User: How does this starting antibody Fv sit on its target, a DUF3658 domain-containing protein from Xanthomonadaceae?

Starting design: VH: QVQLQESGPGLVKPSQTLSLTCSFSGFSLSNGRYGVGWIRQPSGKGLEWLAYISKNGRLYYNPSLKSRLTISKDTSKNQVSLKITSVTAADTAVYFCARIYKRTIDYWGQGTLVTVSS VL: DIQMTQSTSSLSASVGDRVTITCRASQRVGYRLAWYQQKPGKAVKLLIYYAVFLQSGVPSRFSGSGSGTDYTLTISSLQQEDFATYFCQQGFTKHYTFGQGTKLEIK

Target: MAGPVEKSALAAMLDSVEVGQEARDAIERLDERDLQLIDGAILTALDREWKQAGLITAGVMIAAPDEYEELPEAFYALRIRALAEAARIETRGDPAVLKTLQIRLAAHGER

Backbone model:
């Protein structure tokens, strides 16, 4: 799914946002299997229709298993960016404006 | 059916300790899914979180009041209690018990009025 | 601490009106925002959780929207029973905080 570059982006997020220690600990405990499960949850919420990225994020956050409850919204935004960079999803709109950002499954990801 | 009920003294004199108890039914703290905490509302004013016990048993206190607050639980009795030391007239408020699920209050008690007066 | 601001403390409206109540956070709260309804003599009720999801048993005329720092509660066609005080609450930090409330009154 997402490559090693995501670990440095996660470290930068920890430095750039005021998250509590529990959120920091939760992010630091994640392994590659956790990322695959989380990315899978995002992809499962999508199809070929354009959807608002904010609504997808809120839905994945509330449905998440208890072990992911401490992960902040910014973490899921990074996963969406990683999925787009890997061509697993398509984006429409300004990536810096989550209110209007839309996402959908990439055409080849439907297979 | 989820219910939370506050009990407290009604009237407390300044400098004394205010003790409140929340008795709840329809859920348990033992399964690790819910937190329970306390909110207050002075007459005609806004809501203020005081303290809560999270689903993992961690204690969280309002930082501006932390030195005066103690929250505790009795899981076998389905009770959560709050003590506020050295009360003043500023502590006169309606006190609510609240159930917390995923950082949101899904059930509130009816509230109990506590007046701090000589 | 995250300050939650409801810029309108009181709002007058008529039955059937579309009403929007706003809530602004002093920093990003990442969809960890809830809306509550308070009426005298009644228990406070959760309306919206995670900024956008309707709580079970709440009428569909209520909806929530927003992201980042700016959030809204909308009542699409105001009913007699909707006259109440409405509060937003952030759950992004472990020190939960509320807006000061917006009282919705009969015009």
């Amino acid at each position: 799914m997402a490559g090693p570059v995501e670990k440095s982006a996660l470290a930068a997020m920890l430095d750039s946002v005021e998250v509590g220690q529990e959120a920091r600990d939760a992010i630091e405990r994640l392994d590659e299997r956790d990322l695959q499960l989380i990315d899978g949850a995002i992809l499962t919420a999508l199809d070929r229709e354009w959807k608002q990225a904010g609504l997808i994020t809120a839905g994945v956050m509330i449905a998440a298993p208890d072990e992911y409850e401490e992960l902040p919204e910014a973490f899921y935004a990074l996963r969406i960016r990683a999925l787009a960079e890997a061509a697993r999803i398509e984006t429409r709109g300004d990536p810096a404006v989550l209110k209007t950002l839309q996402i959908r499954l990439a055409a080849h990801g439907e297979r | 059916q989820v219910q939370l009920q506050e009990s407290g003294p009604g009237l407390v004199k300044p400098s004394q300790t205010l003790s409140l108890t929340c008795s709840f039914s329809g859920f348990s703290l033992s399964n690790g899914r819910y937190g329970v905490g306390w909110i207050r509302q002075p007459s005609g004013k806004g809501l203020e979180w005081l303290a809560y016990i999270s689903k993992n048993g961690r204690l969280y206190y309002n930082p501006s009041l932390k030195s005066r607050l103690t929250i505790s639980k009795d899981t076998s009795k389905n009770q959560v209690s709050l003590k506020i030391t050295s009360v003043t007239a500023a502590d006169t408020a309606v006190y609510f018990c609240a159930r917390i699920y995923k950082r949101t209050i899904d059930y509130w008690g009816q509230g109990t009025l506590v007046t701090v007066s000589s | 601490d995250i300050q939650m601001t409801q810029s309108t403390s009181s709002l007058s409206a008529s039955v059937g009106d579309r009403v929007t109540i706003t809530c602004r956070a002093s920093q990003r709260v990442g969809y960890r925002l809830a809306w509550y309804q308070q009426k005298p003599g009644k228990a406070v009720k959760l309306l919206i959780y995670y900024a956008v999801f309707l709580q079970s048993g709440v009428p569909s005329r209520f909806s929530g929207s927003g992201s980042g720092t700016d959030y809204t509660l909308t009542i699409s066609s105001l009913q007699q029973e909707d006259f109440a005080t409405y509060f937003c609450q952030q759950g992004f930090t472990k020190h939960y905080t509320f807006g000061q409330g917006t009282k919705l009154e009969i015009k």

Expert: Light Tyr31, Tyr49, Tyr50, Val52 and Phe53 cover a target helix spanning Gly54 to Ile62. Around them, heavy Lys55, Arg58 and Arg103 and light Arg28 and Lys94 form salt bridges with acidic target residues, while heavy Lys102 and light Arg32 hydrogen-bond to the target's backbone.

Residues marked heavy or light are the binder's, and numbering is sequential along each chain. All structures and outcomes here are computed, not measured.

User: Light Tyr50 rests against target Met61 and Ile62. Does light p.Tyr50Ile push predicted affinity up or down?

Expert: Down, by a lot. The variant has no reliable placement on the target, so its contacts are unknown. A short, branched isoleucine probably cannot replace the broad ring lying on those hydrophobic side chains. The starting design remains the parent, the best so far and the basis for further substitutions.

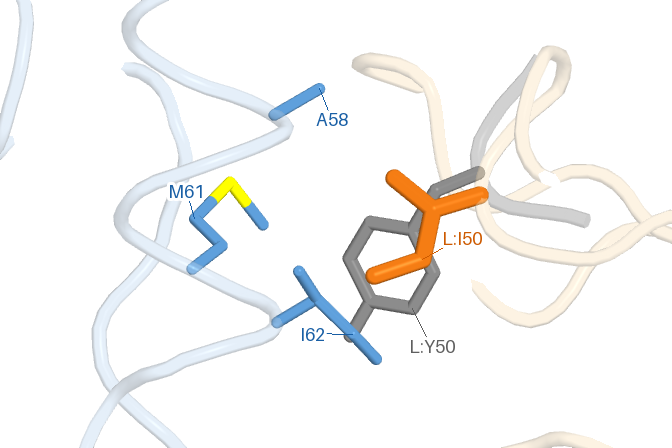
Light p.Tyr50Ile is shown with the old side chain in gray, the new in orange, and target Ala58, Met61 and Ile62 in blue. Here and below, any dashes link polar atoms that lie close in one sampled model; the discussion ignores those that don't recur across predictions.

User: Light Tyr31 lies against target Gly54, Ala58 and Glu73. Would light p.Tyr31Ser be a gain or a loss for predicted binding?

Expert: A large loss, with no dependable pose. Glycine and alanine leave a shallow surface on the helix that suits a flat ring, and serine is probably too small to cover it.

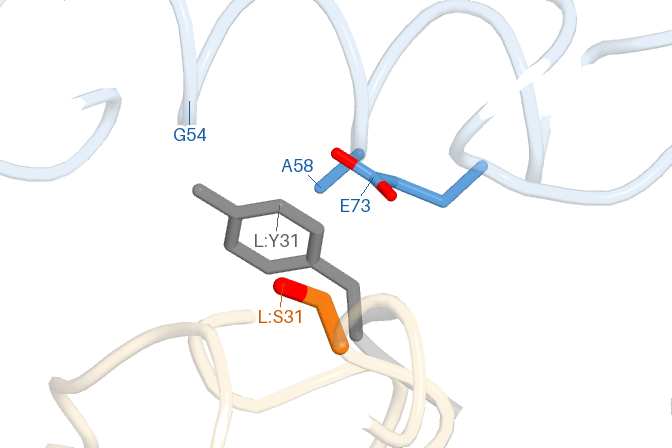
Light p.Tyr31Ser is overlaid on the parent's pose beside target Gly54, Ala58 and Glu73.

User: Heavy Arg58 forms a salt bridge with target Glu22. Where does heavy p.Arg58Val stand relative to the parent in modelled binding?

Expert: About level, so the parent stays. Valine makes no lasting contact, and light Phe53 loses its packing against target Ile62. The bridge seems dispensable, perhaps because heavy Tyr60 and light Lys94 also engage that glutamate.

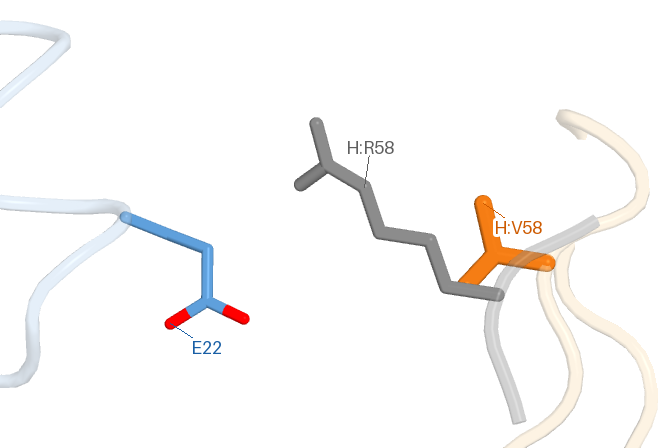
Heavy p.Arg58Val is shown with target Glu22.

User: Light Gly30 only grazes target Met61 and Glu73. Does light p.Gly30Glu move expected affinity up or down?

Expert: Sharply down, and the binder's placement becomes uncertain. Repulsion from target Glu73 is possible, but the loop may simply need glycine's small size or backbone freedom.

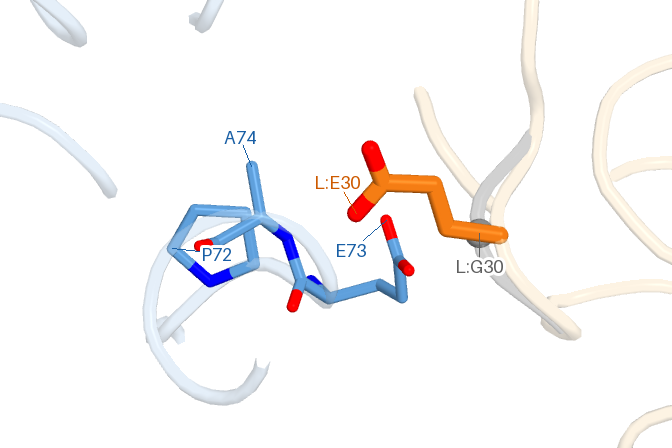
Light p.Gly30Glu is overlaid on the parent's pose near target Pro72, Glu73 and Ala74.

User: Heavy Arg58 pairs with target Glu22, and light Tyr31 covers target Gly54, Ala58 and Glu73. Would heavy p.Arg58Met/light p.Tyr31Met be a predicted gain or loss?

Expert: A large loss, leaving no trustworthy contacts to read. The earlier single substitutions make the missing tyrosine the likelier cause, though neither methionine is tested alone.

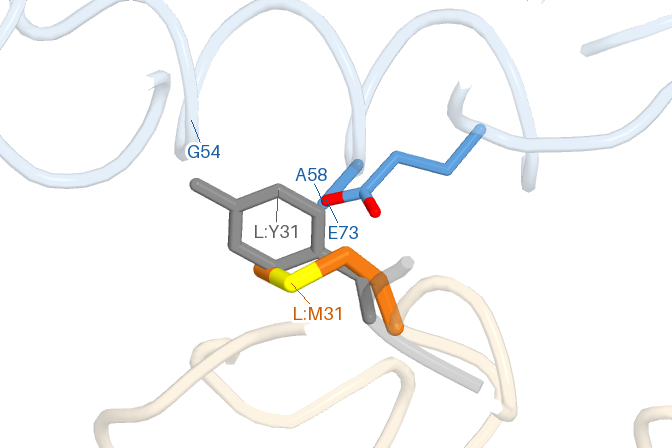
Light p.Tyr31Met appears beside target Gly54, Ala58 and Glu73.

User: Heavy Lys102 hydrogen-bonds to the backbone of target Ile62 and Ala64 and leans on that isoleucine, while light Gly30 brushes target Met61 and Glu73. Where does heavy p.Lys102Gln/light p.Gly30Gln stand in computed binding?

Expert: Far behind the parent, without a convincing pose. Lysine's charge probably suits the exposed carbonyls at the helix end better than a neutral amide does, but replacing the glycine could also explain the drop.

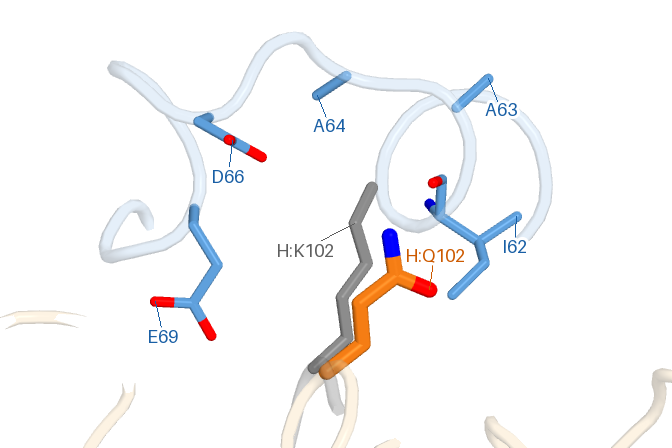
Heavy p.Lys102Gln is overlaid on the parent's pose with target Ile62, Ala63, Ala64, Asp66 and Glu69.

User: Heavy Tyr101 has no consistent target contact, and light Phe92 just reaches target Glu18. Does heavy p.Tyr101Arg/light p.Phe92Tyr push predicted affinity up or down?

Expert: Up, and this variant becomes the parent. Heavy Arg101 forms a salt bridge with target Asp66, while light Tyr92 skims target Glu18, Val19 and Glu73. The added charge pair on an acidic loop is a plausible reason, but this trial cannot divide the credit between the substitutions.

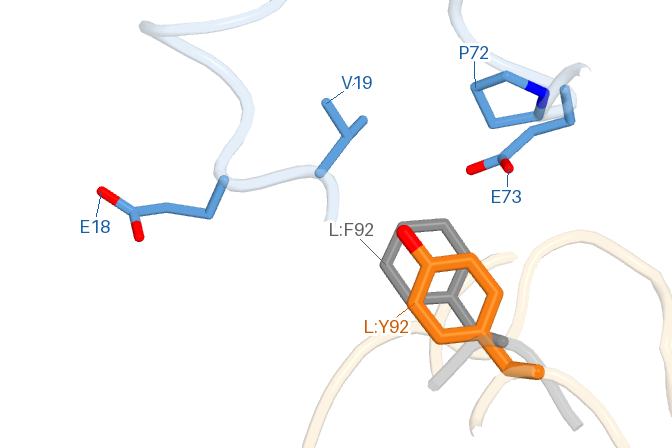
Light p.Phe92Tyr is shown with target Glu18, Val19, Pro72 and Glu73.

User: Heavy Gly32 grazes target Asp66, and light Tyr31 still covers target Gly54, Ala58 and Glu73. Would heavy p.Gly32Lys/light p.Tyr31Leu be a gain or a loss for modelled binding?

Expert: A loss. The lysine finds no steady partner, and the leucine sits against target Thr57, Ala58 and Glu73, no longer packing on Gly54. Leucine may only partly replace the ring, although the lysine could carry its own cost.

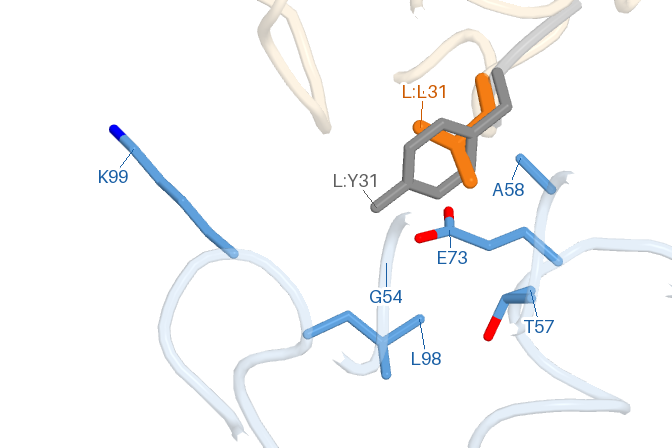
Light p.Tyr31Leu appears among target Gly54, Thr57, Ala58, Glu73, Leu98 and Lys99.

User: Heavy Lys102 hydrogen-bonds to the target backbone at Ile62 and Ala64, as light Arg32 does at target Glu69 and Leu71. Where is heavy p.Lys102His/light p.Arg32Lys predicted to stand?

Expert: Far behind the parent, with no reliable pose. Backbone carbonyls have little freedom to move toward a new partner, so donors of different reach and shape may miss them. Either substitution, or both, could be responsible.

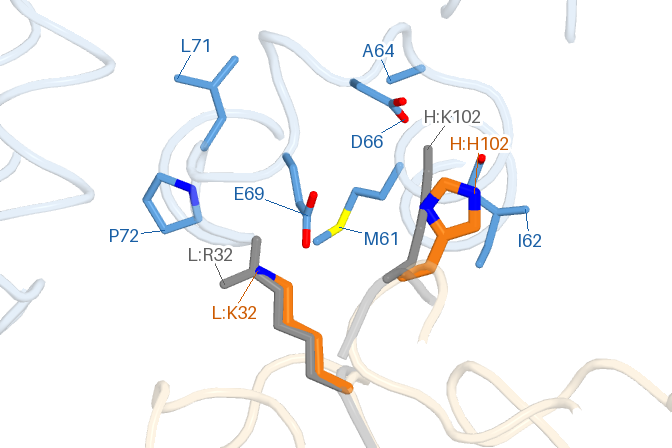
Heavy p.Lys102His/light p.Arg32Lys is shown with target Met61, Ile62, Ala64, Asp66, Glu69, Leu71 and Pro72.

User: Light Gly30 has only its faint contact with target Met61 and Glu73. Does light p.Gly30His send computed affinity up or down?

Expert: Far down, and no clear docking emerges. Histidine carries no negative charge, so crowding or an altered loop shape now explains this position better than repulsion alone.

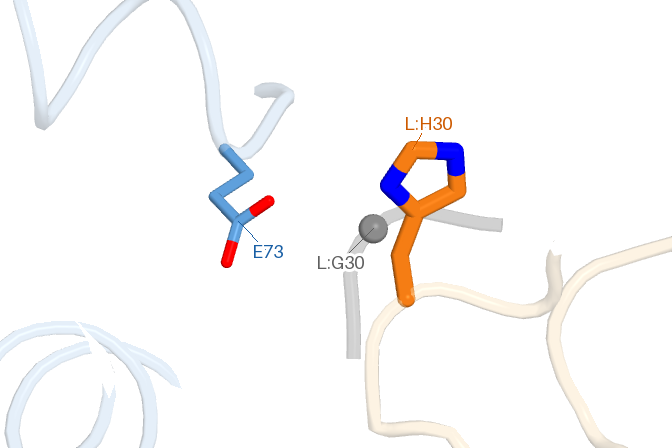
Light p.Gly30His appears beside target Glu73.

User: In this parent, heavy Tyr60 only brushes target Glu22, while light Phe53 rests on target Ala58, Gly59 and Ile62. Would heavy p.Tyr60His/light p.Phe53Met be an expected gain or loss?

Expert: A large loss, with the pose left uncertain. Flexible methionine may cover the helix less well than a rigid ring, but the histidine's effect cannot be separated out.

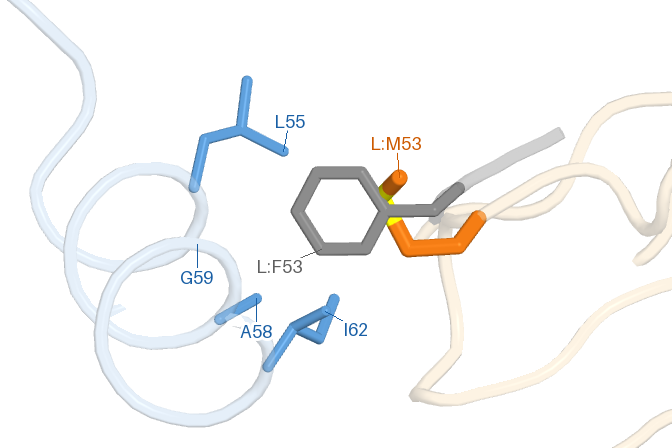
Light p.Phe53Met is shown with target Leu55, Ala58, Gly59 and Ile62.

User: Heavy Lys55 now lies against target Asp66 and forms a salt bridge with target Glu69. Where does heavy p.Lys55Arg stand relative to the parent in predicted binding?

Expert: Ahead, and it is carried forward as the new parent. Arginine keeps both contacts and adds a hydrogen bond to the backbone of target Asp66. Heavy Tyr60 also regains its hydrogen bond to target Glu22. The broad guanidinium group probably helps by serving a carboxylate and a carbonyl at once.

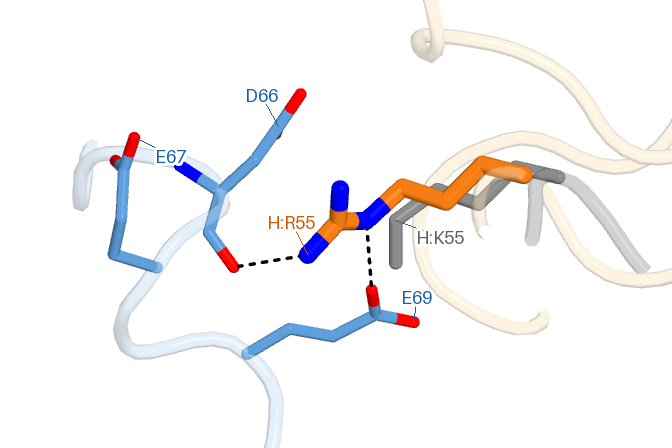
Heavy p.Lys55Arg appears with target Asp66, Glu67 and Glu69.

User: Light Arg32 holds the backbone of target Glu69 and Leu71, and light Tyr50 meets target Met61 and Ile62. Does light p.Arg32Gly/light p.Tyr50Phe push modelled affinity up or down?

Expert: Steeply down. Glycine makes no stable contact, while phenylalanine lies on target Ala58, Met61 and Ile62. Heavy Arg33 gains a salt bridge with target Asp66, but heavy Lys102 loses its packing against target Ile62, and heavy Arg103 its bridge to target Glu70. Losing the backbone hydrogen bonds may unsettle the neighboring contacts, though this trial alone cannot assign blame.

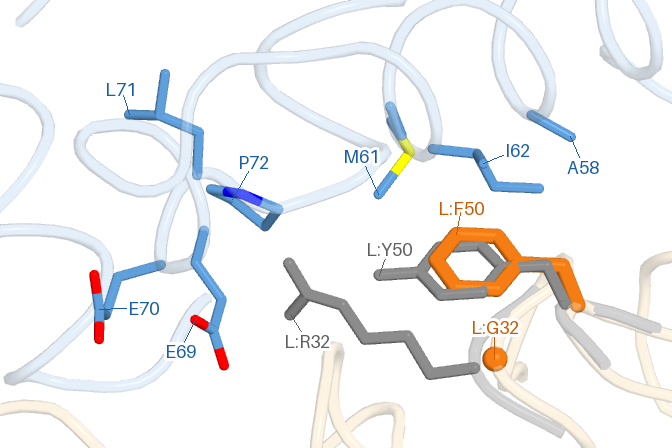
Light p.Arg32Gly/light p.Tyr50Phe is shown with target Ala58, Met61, Ile62, Glu69, Glu70, Leu71 and Pro72.

User: In the parent, heavy Arg33 hardly reaches target Asp66, and light Tyr50 sits on target Met61 and Ile62. Would heavy p.Arg33Ser/light p.Tyr50Phe be a predicted gain or loss?

Expert: Neither one, it seems, so the parent stays. Serine has no regular partner, and phenylalanine again covers target Ala58, Met61 and Ile62. The ring appears sufficient without its hydroxyl, which points to light p.Arg32Gly as the likely cause of the previous drop.

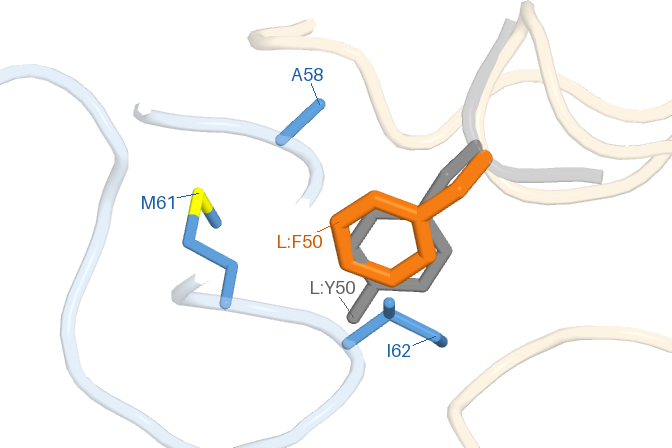
Light p.Tyr50Phe appears beside target Ala58, Met61 and Ile62.

User: Light Gly30 still skims target Met61 and Glu73. Where does light p.Gly30Lys stand in expected binding?

Expert: Far behind the parent, with no dependable placement. Even a charge complementary to target Glu73 fares poorly, as glutamate and histidine do, suggesting that space or backbone shape is the constraint.

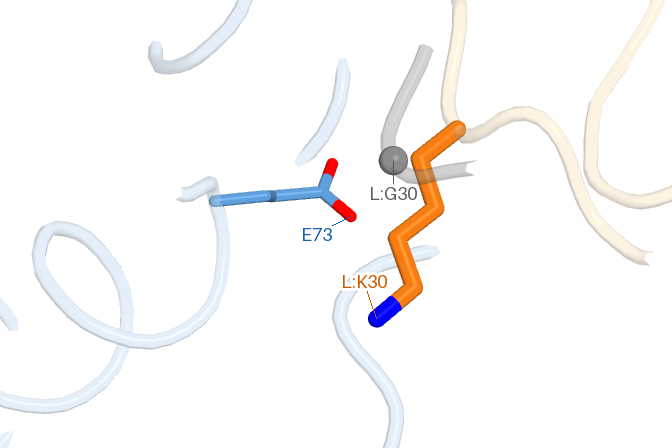
Light p.Gly30Lys is shown with target Glu73.

User: Which design is best overall?

Expert: The one carrying heavy p.Lys55Arg/heavy p.Tyr101Arg/light p.Phe92Tyr. Its predicted binding is far better than the starting design's, with moderate confidence in the modelled interface.

Final design: VH: QVQLQESGPGLVKPSQTLSLTCSFSGFSLSNGRYGVGWIRQPSGKGLEWLAYISRNGRLYYNPSLKSRLTISKDTSKNQVSLKITSVTAADTAVYFCARIRKRTIDYWGQGTLVTVSS VL: DIQMTQSTSSLSASVGDRVTITCRASQRVGYRLAWYQQKPGKAVKLLIYYAVFLQSGVPSRFSGSGSGTDYTLTISSLQQEDFATYFCQQGYTKHYTFGQGTKLEIK

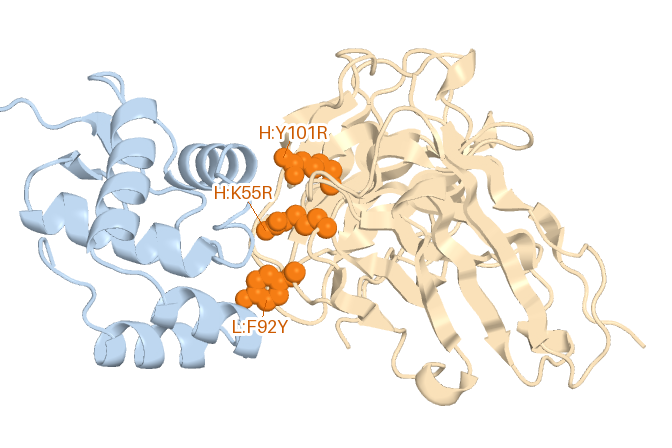
The whole final complex shows the target in pale blue, the binder in pale orange, and side chains that differ from the start as orange spheres.

User: What does this target want from a binder?

Expert: The predictions favor aromatic rings against the target helix at light 31 and 50, and probably light 53. Tyrosine or phenylalanine seems to serve at light 50.

Along the acidic loop, they favor arginine at heavy 55, and arginine at heavy 101, tested only together with light Tyr92. They also support keeping light Arg32 and heavy Lys102 as donors to the target's backbone, though that evidence comes from paired substitutions. Heavy 33 and 58 appear more forgiving.

They argue against trading the helix-facing rings for small or aliphatic side chains, shortening the backbone donors, or replacing light Gly30 with a bulky residue of any charge.